# Antibody Fv swaps against cytochrome c oxidase assembly protein subunit 17

Target, eukaryotic cytochrome c oxidase assembly protein subunit 17: MGSSLTTPLNITDESKTSAKKKKICCVCLDTKKLRDECIVNLGEQKCKKYIDDHNQCLRNEGFDIK

Starting Fv, with heavy (HC) and light (LC) chains each numbered sequentially: VH: QVQLQESGPGLVKPSETLSLTCTVSGGSISGRYYAWGWIRQPPGKGLEWIGSIIHTGISFYNPSLKSRVTISVDTSKNQFSLKMNSMTAADTAVYYCARESFFEIGGGGSSTTVAFDYWGQGTLVTVSS VL: QSALTQPPSVSGAPGQRVAISCTGSSADDEDLENVHWYQQLPRTAPKLLIYGNSYRPSGVPDRFSGSQSGTSASLVITGLQPEDEADYFCQSFDISLSADVFGTGTKVTVL

This is the structural model for those sequences.
Amino acid sequence: MGSSLTTPLNITDESKTSAKKKKICCVCLDTKKLRDECIVNLGEQKCKKYIDDHNQCLRNEGFDIK
Amino acid sequence: QVQLQESGPGLVKPSETLSLTCTVSGGSISGRYYAWGWIRQPPGKGLEWIGSIIHTGISFYNPSLKSRVTISVDTSKNQFSLKMNSMTAADTAVYYCARESFFEIGGGGSSTTVAFDYWGQGTLVTVSS
Amino acid sequence: QSALTQPPSVSGAPGQRVAISCTGSSADDEDLENVHWYQQLPRTAPKLLIYGNSYRPSGVPDRFSGSQSGTSASLVITGLQPEDEADYFCQSFDISLSADVFGTGTKVTVL
């Protein structure tokens, strides 16, 4: 059984690809700030609401967050 | 070392707004890893957490009081404050300010918890006509 | 519910053992986590006595001990002394309310 692997040209349209989706680091910044500041000063246990709020914002933006 | 002291009026008329300030000395309110809380105690009764604030200005409230409470911080004065609107006789209590701090648990510091380690002396606020 | 349930009072003779229960509020029967205990001497502010269920801050005598199991926590005072006469409050964080919740308080009387 012979196989031939063809490496496609990796010309990516990065301008079109990058325009279709925001990066996770750069969305939901208000909820991210609240989560991070809560955790630093009060710990994760007391900040579950803010963790859940940020995760919900990310889900609303289309990220697959558990 | 770190000391907290409440200040404000001892008497408030019904429907008026309570305003209290907690002055922190022997330490800085501007630092990370602490939260600053208000707790009250009606005479002869138990403790009720009102809310807490961190140095960035983000505040956390008891849901049963949230509609009429505002907590604020002034890092330049090393103070945080409580405002409570629409006071009634049921709000007569000793009001405490307190610091929340991390404590290591689980041996070797594998996890932490947060508890109120320093308290002010408390100030009695009476709501009466 | 906005409070953890404690017995209103307990008493014991000097040298005896007393125990104070702290039980989560009715609807959930959820496990308590990281229960703290505060001692309030007459006309004074509360003082942290036990944190994280069972840990003692510096300066708290080892006759004070705490434990947690399931939906309840317990503070035990052994070798009861007259200066232990005070009100005692448990406290935990209620995740569903996003709120710190104190117990109803227990007055310890030394006979």

Every structure and binding verdict here came from computation, and none was measured.

## 1. HC F102→L, LC F93→Y

With HC F102→L and LC F93→Y, predicted affinity rose above that of the starting Fv. In CDR-H3, phenylalanine had spread across target V40, N41, L42 and G43, whereas the smaller leucine met only L42. In CDR-L3, tyrosine kept the ring against target Q45 and K46. HC I58 traded target E37 for Y50, and target Q45 gained LC I95 but lost its hydrogen bond with LC N34. Neither swap could be credited alone, and both were carried into the baseline, the best design so far.

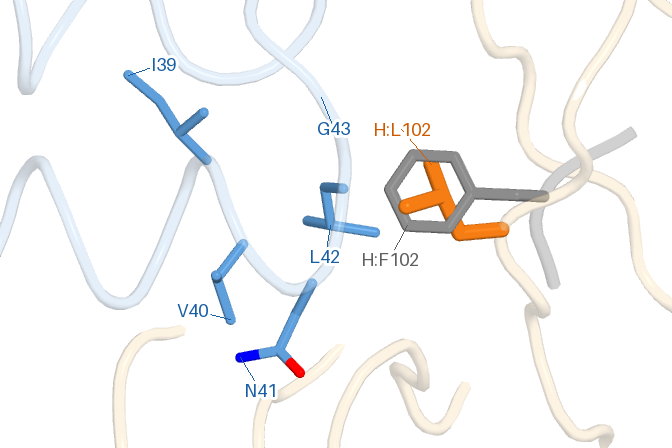
HC F102→L beside target V40 to G43, with the old side chain gray, the new one orange and target residues blue. Each close-up shows one of several predicted models, with close polar atoms joined by dashes; the description keeps to bonds found in a majority of the models.

## 2. HC Y33→R, HC A35→D

For HC Y33→R and HC A35→D, the affinity prediction was a decline from the baseline. Both CDR-H1 contacts survived: the backbone of HC residue 33 still hydrogen-bonded to target N41, and HC residue 35 still lay against target L42. Pressing a carboxylate against that leucine was a plausible cost.

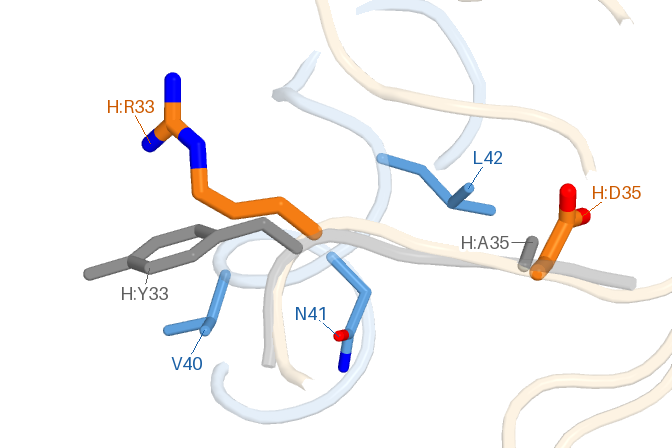
HC Y33→R and HC A35→D with target V40, N41 and L42.

## 3. HC I58→L, HC L102→A, LC Y93→F

As modelled, HC I58→L, HC L102→A and LC Y93→F were a loss for binding. In CDR-H2, HC L58 kept target Y50 but shifted from L34 to C38. HC A102, apparently too short, no longer reached target L42, and LC F93 held target K46 but let go of Q45. Thinner packing probably contributed.

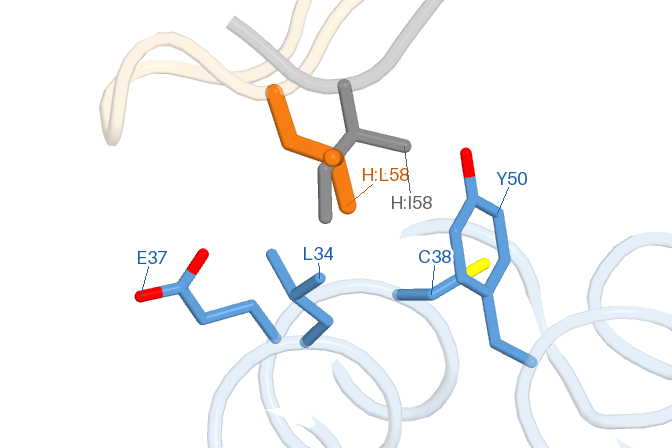
HC I58→L among target L34, E37, C38 and Y50.

## 4. HC Y34→F, HC T56→V, LC Y93→F

The mutant with HC Y34→F, HC T56→V and LC Y93→F received a computed verdict of impaired binding. Each swap removed a hydroxyl. HC F34 still grazed target N41 and LC F93 still covered target Q45 and K46, but HC V56 rested on target E37 without threonine's hydrogen bond. That loss may have outweighed new contacts nearby, including a backbone hydrogen bond from HC S59 to target Y50.

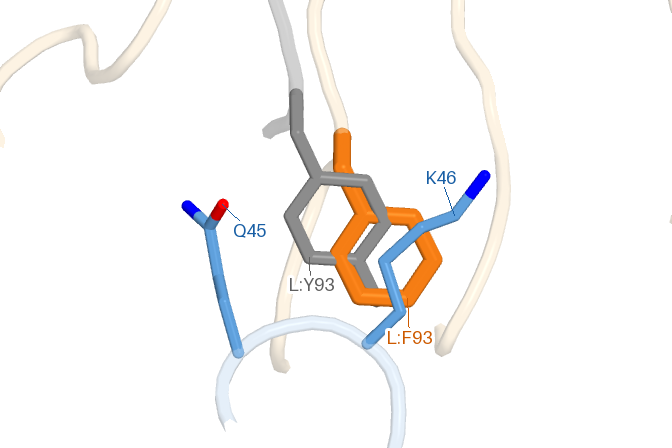
LC Y93→F next to target Q45 and K46.

## 5. HC Y33→N, HC I54→A, LC D31→A

The Fv carrying HC Y33→N, HC I54→A and LC D31→A was predicted to bind less tightly than the baseline. HC N33 added a hydrogen bond to the backbone of target V40, and LC residue 31 made no lasting contact in either form. The likelier trouble lay in CDR-H2, where the small HC A54 kept target N41 but lost L42, and HC T56 stopped hydrogen-bonding to target E37.

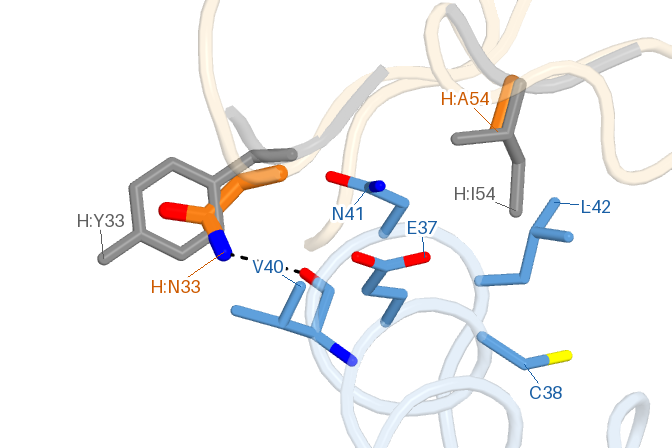
HC I54→A and HC Y33→N with target E37, V40, N41 and L42.

## 6. HC T56→R, HC I58→W, LC D100→L

With HC T56→R, HC I58→W and LC D100→L installed, the Fv was expected to be a far inferior binder. It could not be placed reliably on the target, so only the old contacts offered clues. Leucine could not preserve the salt bridge from LC D100 to target K46, and the bulky CDR-H2 replacements may have crowded target L34, E37 and Y50.

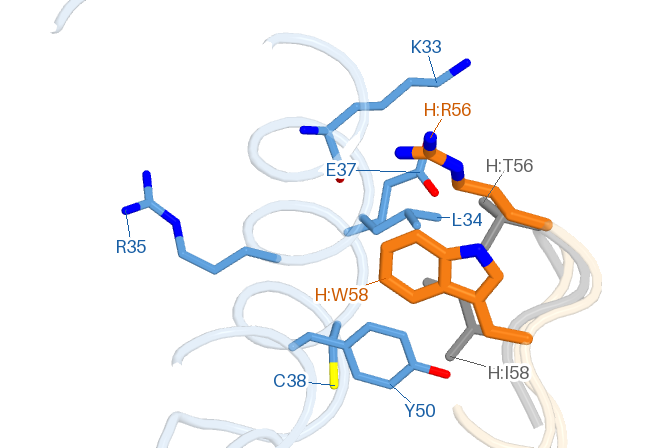
HC I58→W and HC T56→R, overlaid on the baseline pose, near target L34, E37 and Y50.

## 7. HC G31→D, HC Y33→D, HC I54→E

With HC G31→D, HC Y33→D and HC I54→E, computed affinity fell steeply, and no trustworthy complex emerged. All three positions had bordered target N41, and HC I54 had also covered target L42. The added acids may have been repelled by target E37, and glutamate would have been a poor partner for a leucine.

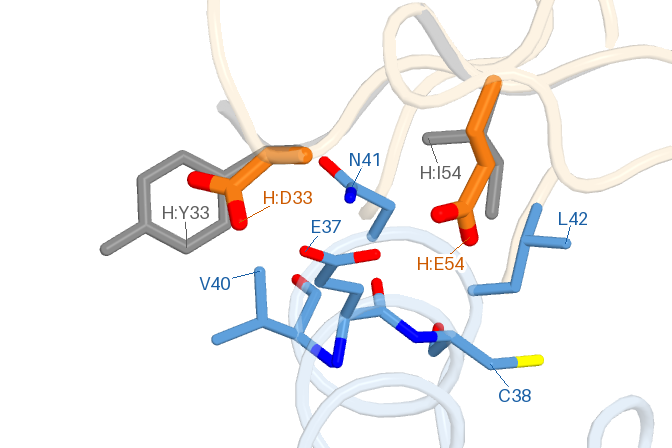
HC I54→E and HC Y33→D, superimposed on the baseline pose, with target E37, N41 and L42.

## 8. HC A35→M, HC T56→R, HC F60→Y

For HC A35→M, HC T56→R and HC F60→Y, the affinity prediction was a large drop from the baseline. The mutant's position on the target was uncertain. HC A35 had touched target L42, and HC F60 had sat against target C38, L42 and Y50, so extra bulk or a hydroxyl may not have fitted there. Arginine also again replaced the threonine that bonded to target E37.

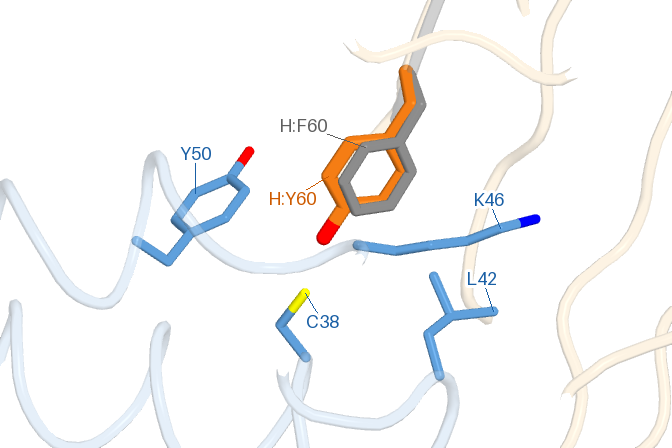
HC F60→Y, placed on the baseline pose, among target C38, L42, K46 and Y50.

## 9. HC L102→R, HC V114→Y

Judged by the predictions, HC L102→R and HC V114→Y were a setback for binding. In CDR-H3, arginine gave up leucine's contact with target L42 and found no stable partner. Tyrosine stayed on target L42 but touched N41 in place of K46. Reduced nonpolar cover for that leucine was one possible cause.

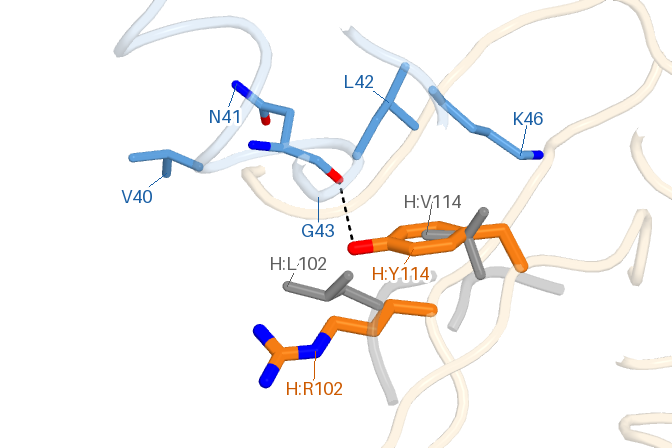
HC V114→Y and HC L102→R around target N41, L42 and K46.

## 10. HC R32→L, HC Y33→R, HC Y34→N

The mutant with HC R32→L, HC Y33→R and HC Y34→N received a computed verdict of improved binding, and all three swaps joined the baseline. HC R32 had leaned on target V40, while leucine only brushed V40 and N41. HC R33 kept the backbone hydrogen bond to target N41, and HC N34 remained marginal. These contacts did not explain the gain. Still, the presence of HC R33 here suggested that HC A35→D had been the liability in mutant 2.

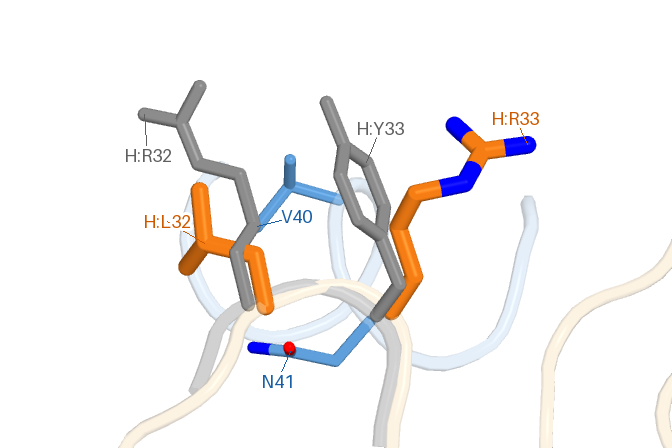
HC Y33→R and HC R32→L beside target V40 and N41.

## 11. HC L102→P, LC E33→K, LC Y93→F

The Fv carrying HC L102→P, LC E33→K and LC Y93→F was predicted to bind far less tightly than the new baseline. Proline lost the contact with target L42 and may have distorted CDR-H3. The light chain looked less suspect: LC K33 skimmed target Q45 as glutamate had, LC F93 kept target Q45 and K46, and LC N34 regained its hydrogen bond to target Q45.

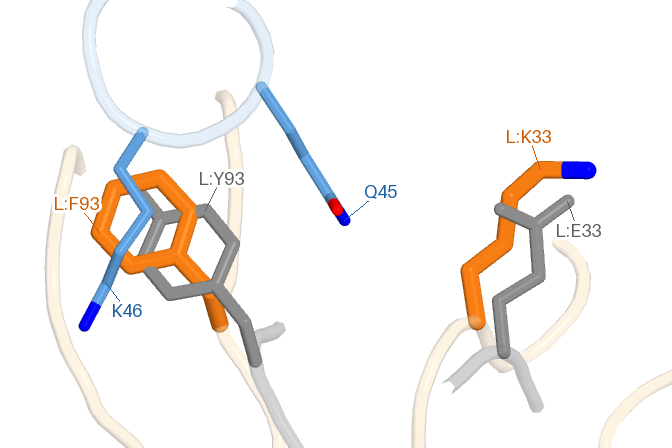
LC Y93→F and LC E33→K with target Q45 and K46.

## 12. HC R33→H, LC D100→E

With HC R33→H and LC D100→E in place, the Fv was expected to be an inferior binder. Histidine retained the backbone bond to target N41 and added a hydrogen bond to the backbone of target V40. Glutamate preserved the salt bridge with target K46. The contacts gave no clear reason for the decline, though the longer acid may have fitted less comfortably.

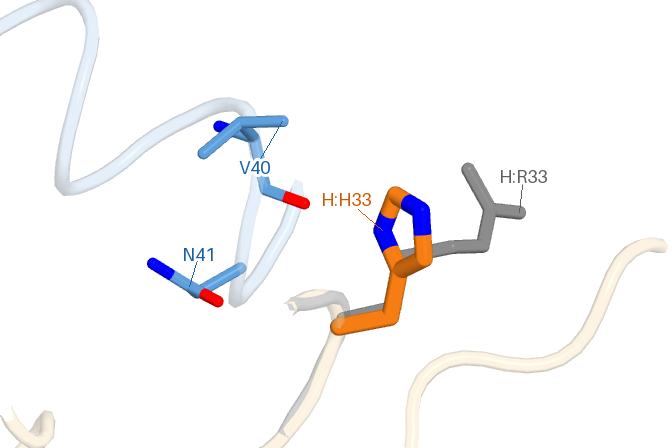
HC R33→H next to target V40 and N41.

## 13. LC D31→A, LC E33→G

With LC D31→A and LC E33→G, predicted affinity stayed about where it was. LC residue 31 remained without a lasting contact, and glycine gave up only a glancing touch on target Q45. These CDR-L1 acids therefore seemed dispensable. The baseline was left unchanged.

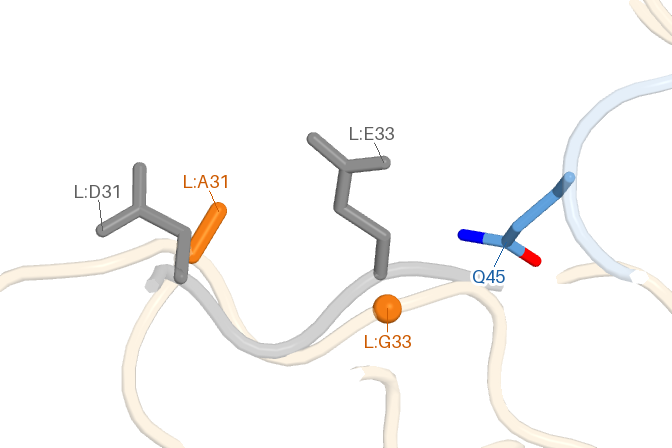
LC E33→G and LC D31→A with target Q45.

## 14. HC R33→A, HC I54→P, HC L102→Y

For HC R33→A, HC I54→P and HC L102→Y, the affinity prediction was a sharp decline from the baseline. No dependable binding geometry was found. The original residues had together held target N41 and L42. Alanine could in principle have kept a backbone bond, so proline bending CDR-H2 or tyrosine fitting poorly beside target L42 seemed likelier causes.

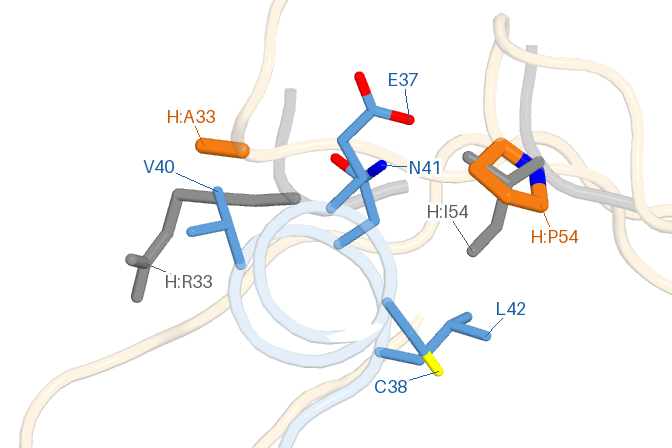
HC I54→P and HC R33→A, overlaid on the baseline pose, near target V40, N41 and L42.

## 15. HC R33→N, HC E100→Q, HC L102→F

As modelled, HC R33→N, HC E100→Q and HC L102→F were a heavy loss for binding. Asparagine added a hydrogen bond to the backbone of target V40, and phenylalanine recovered its broad contact from target V40 to G43. However, neutral HC Q100 lost the CDR-H3 salt bridge and only grazed target L42 and K46. The missing charge was the most plausible cause, although it was never tested alone.

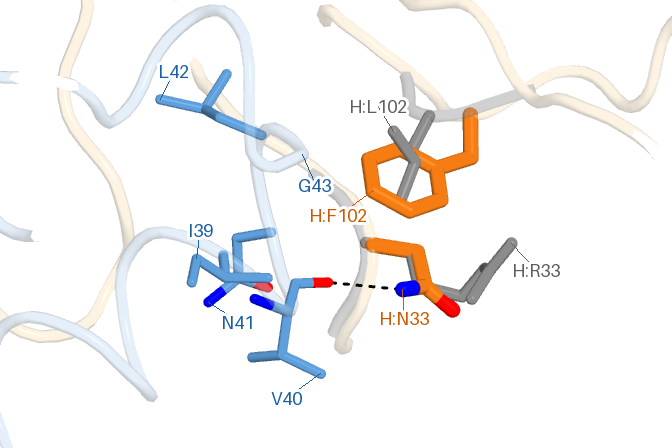
HC L102→F and HC R33→N along target V40 to G43.

## Final design and what the predictions favored

The best design was mutant 10, which carried HC R32→L, HC Y33→R, HC Y34→N, HC F102→L and LC F93→Y. It was predicted to bind better than the starting Fv, with moderate confidence in its interface.

Final sequence: VH: QVQLQESGPGLVKPSETLSLTCTVSGGSISGLRNAWGWIRQPPGKGLEWIGSIIHTGISFYNPSLKSRVTISVDTSKNQFSLKMNSMTAADTAVYYCARESLFEIGGGGSSTTVAFDYWGQGTLVTVSS VL: QSALTQPPSVSGAPGQRVAISCTGSSADDEDLENVHWYQQLPRTAPKLLIYGNSYRPSGVPDRFSGSQSGTSASLVITGLQPEDEADYFCQSYDISLSADVFGTGTKVTVL

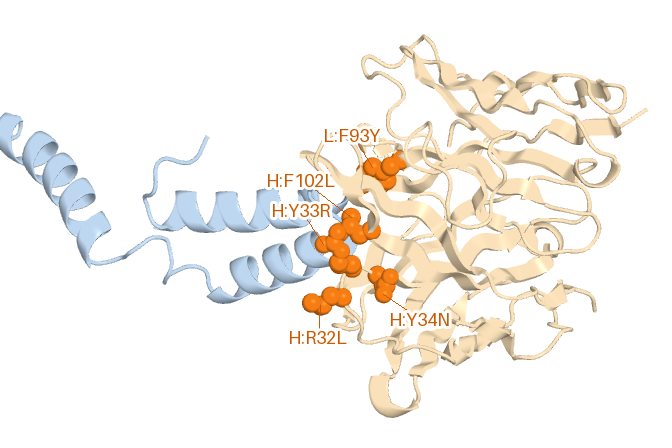
The final complex, with the target pale blue, the Fv pale orange and side chains that differ from the start as orange spheres.

The predictions favored a nonpolar surround for target L42, formed by small HC A35, aliphatic HC I54, L102 and V114, and aromatic HC F60. HC I58 extended that surface onto target L34 and Y50. They also favored acids at HC E100 and LC D100 for target K46, tyrosine at LC 93 against target Q45 and K46, and the small hydroxyl-bearing HC T56 for target E37. HC residue 33 held target N41 through its backbone, a bond that survived several side chains, with arginine in the best design.

Because swaps always came in groups, the things to avoid remained inferences: charge, proline or shortened side chains around target L42, bulky residues at HC 56 and 58, loss of the HC T56 hydroxyl, and neutralizing either acid paired with target K46.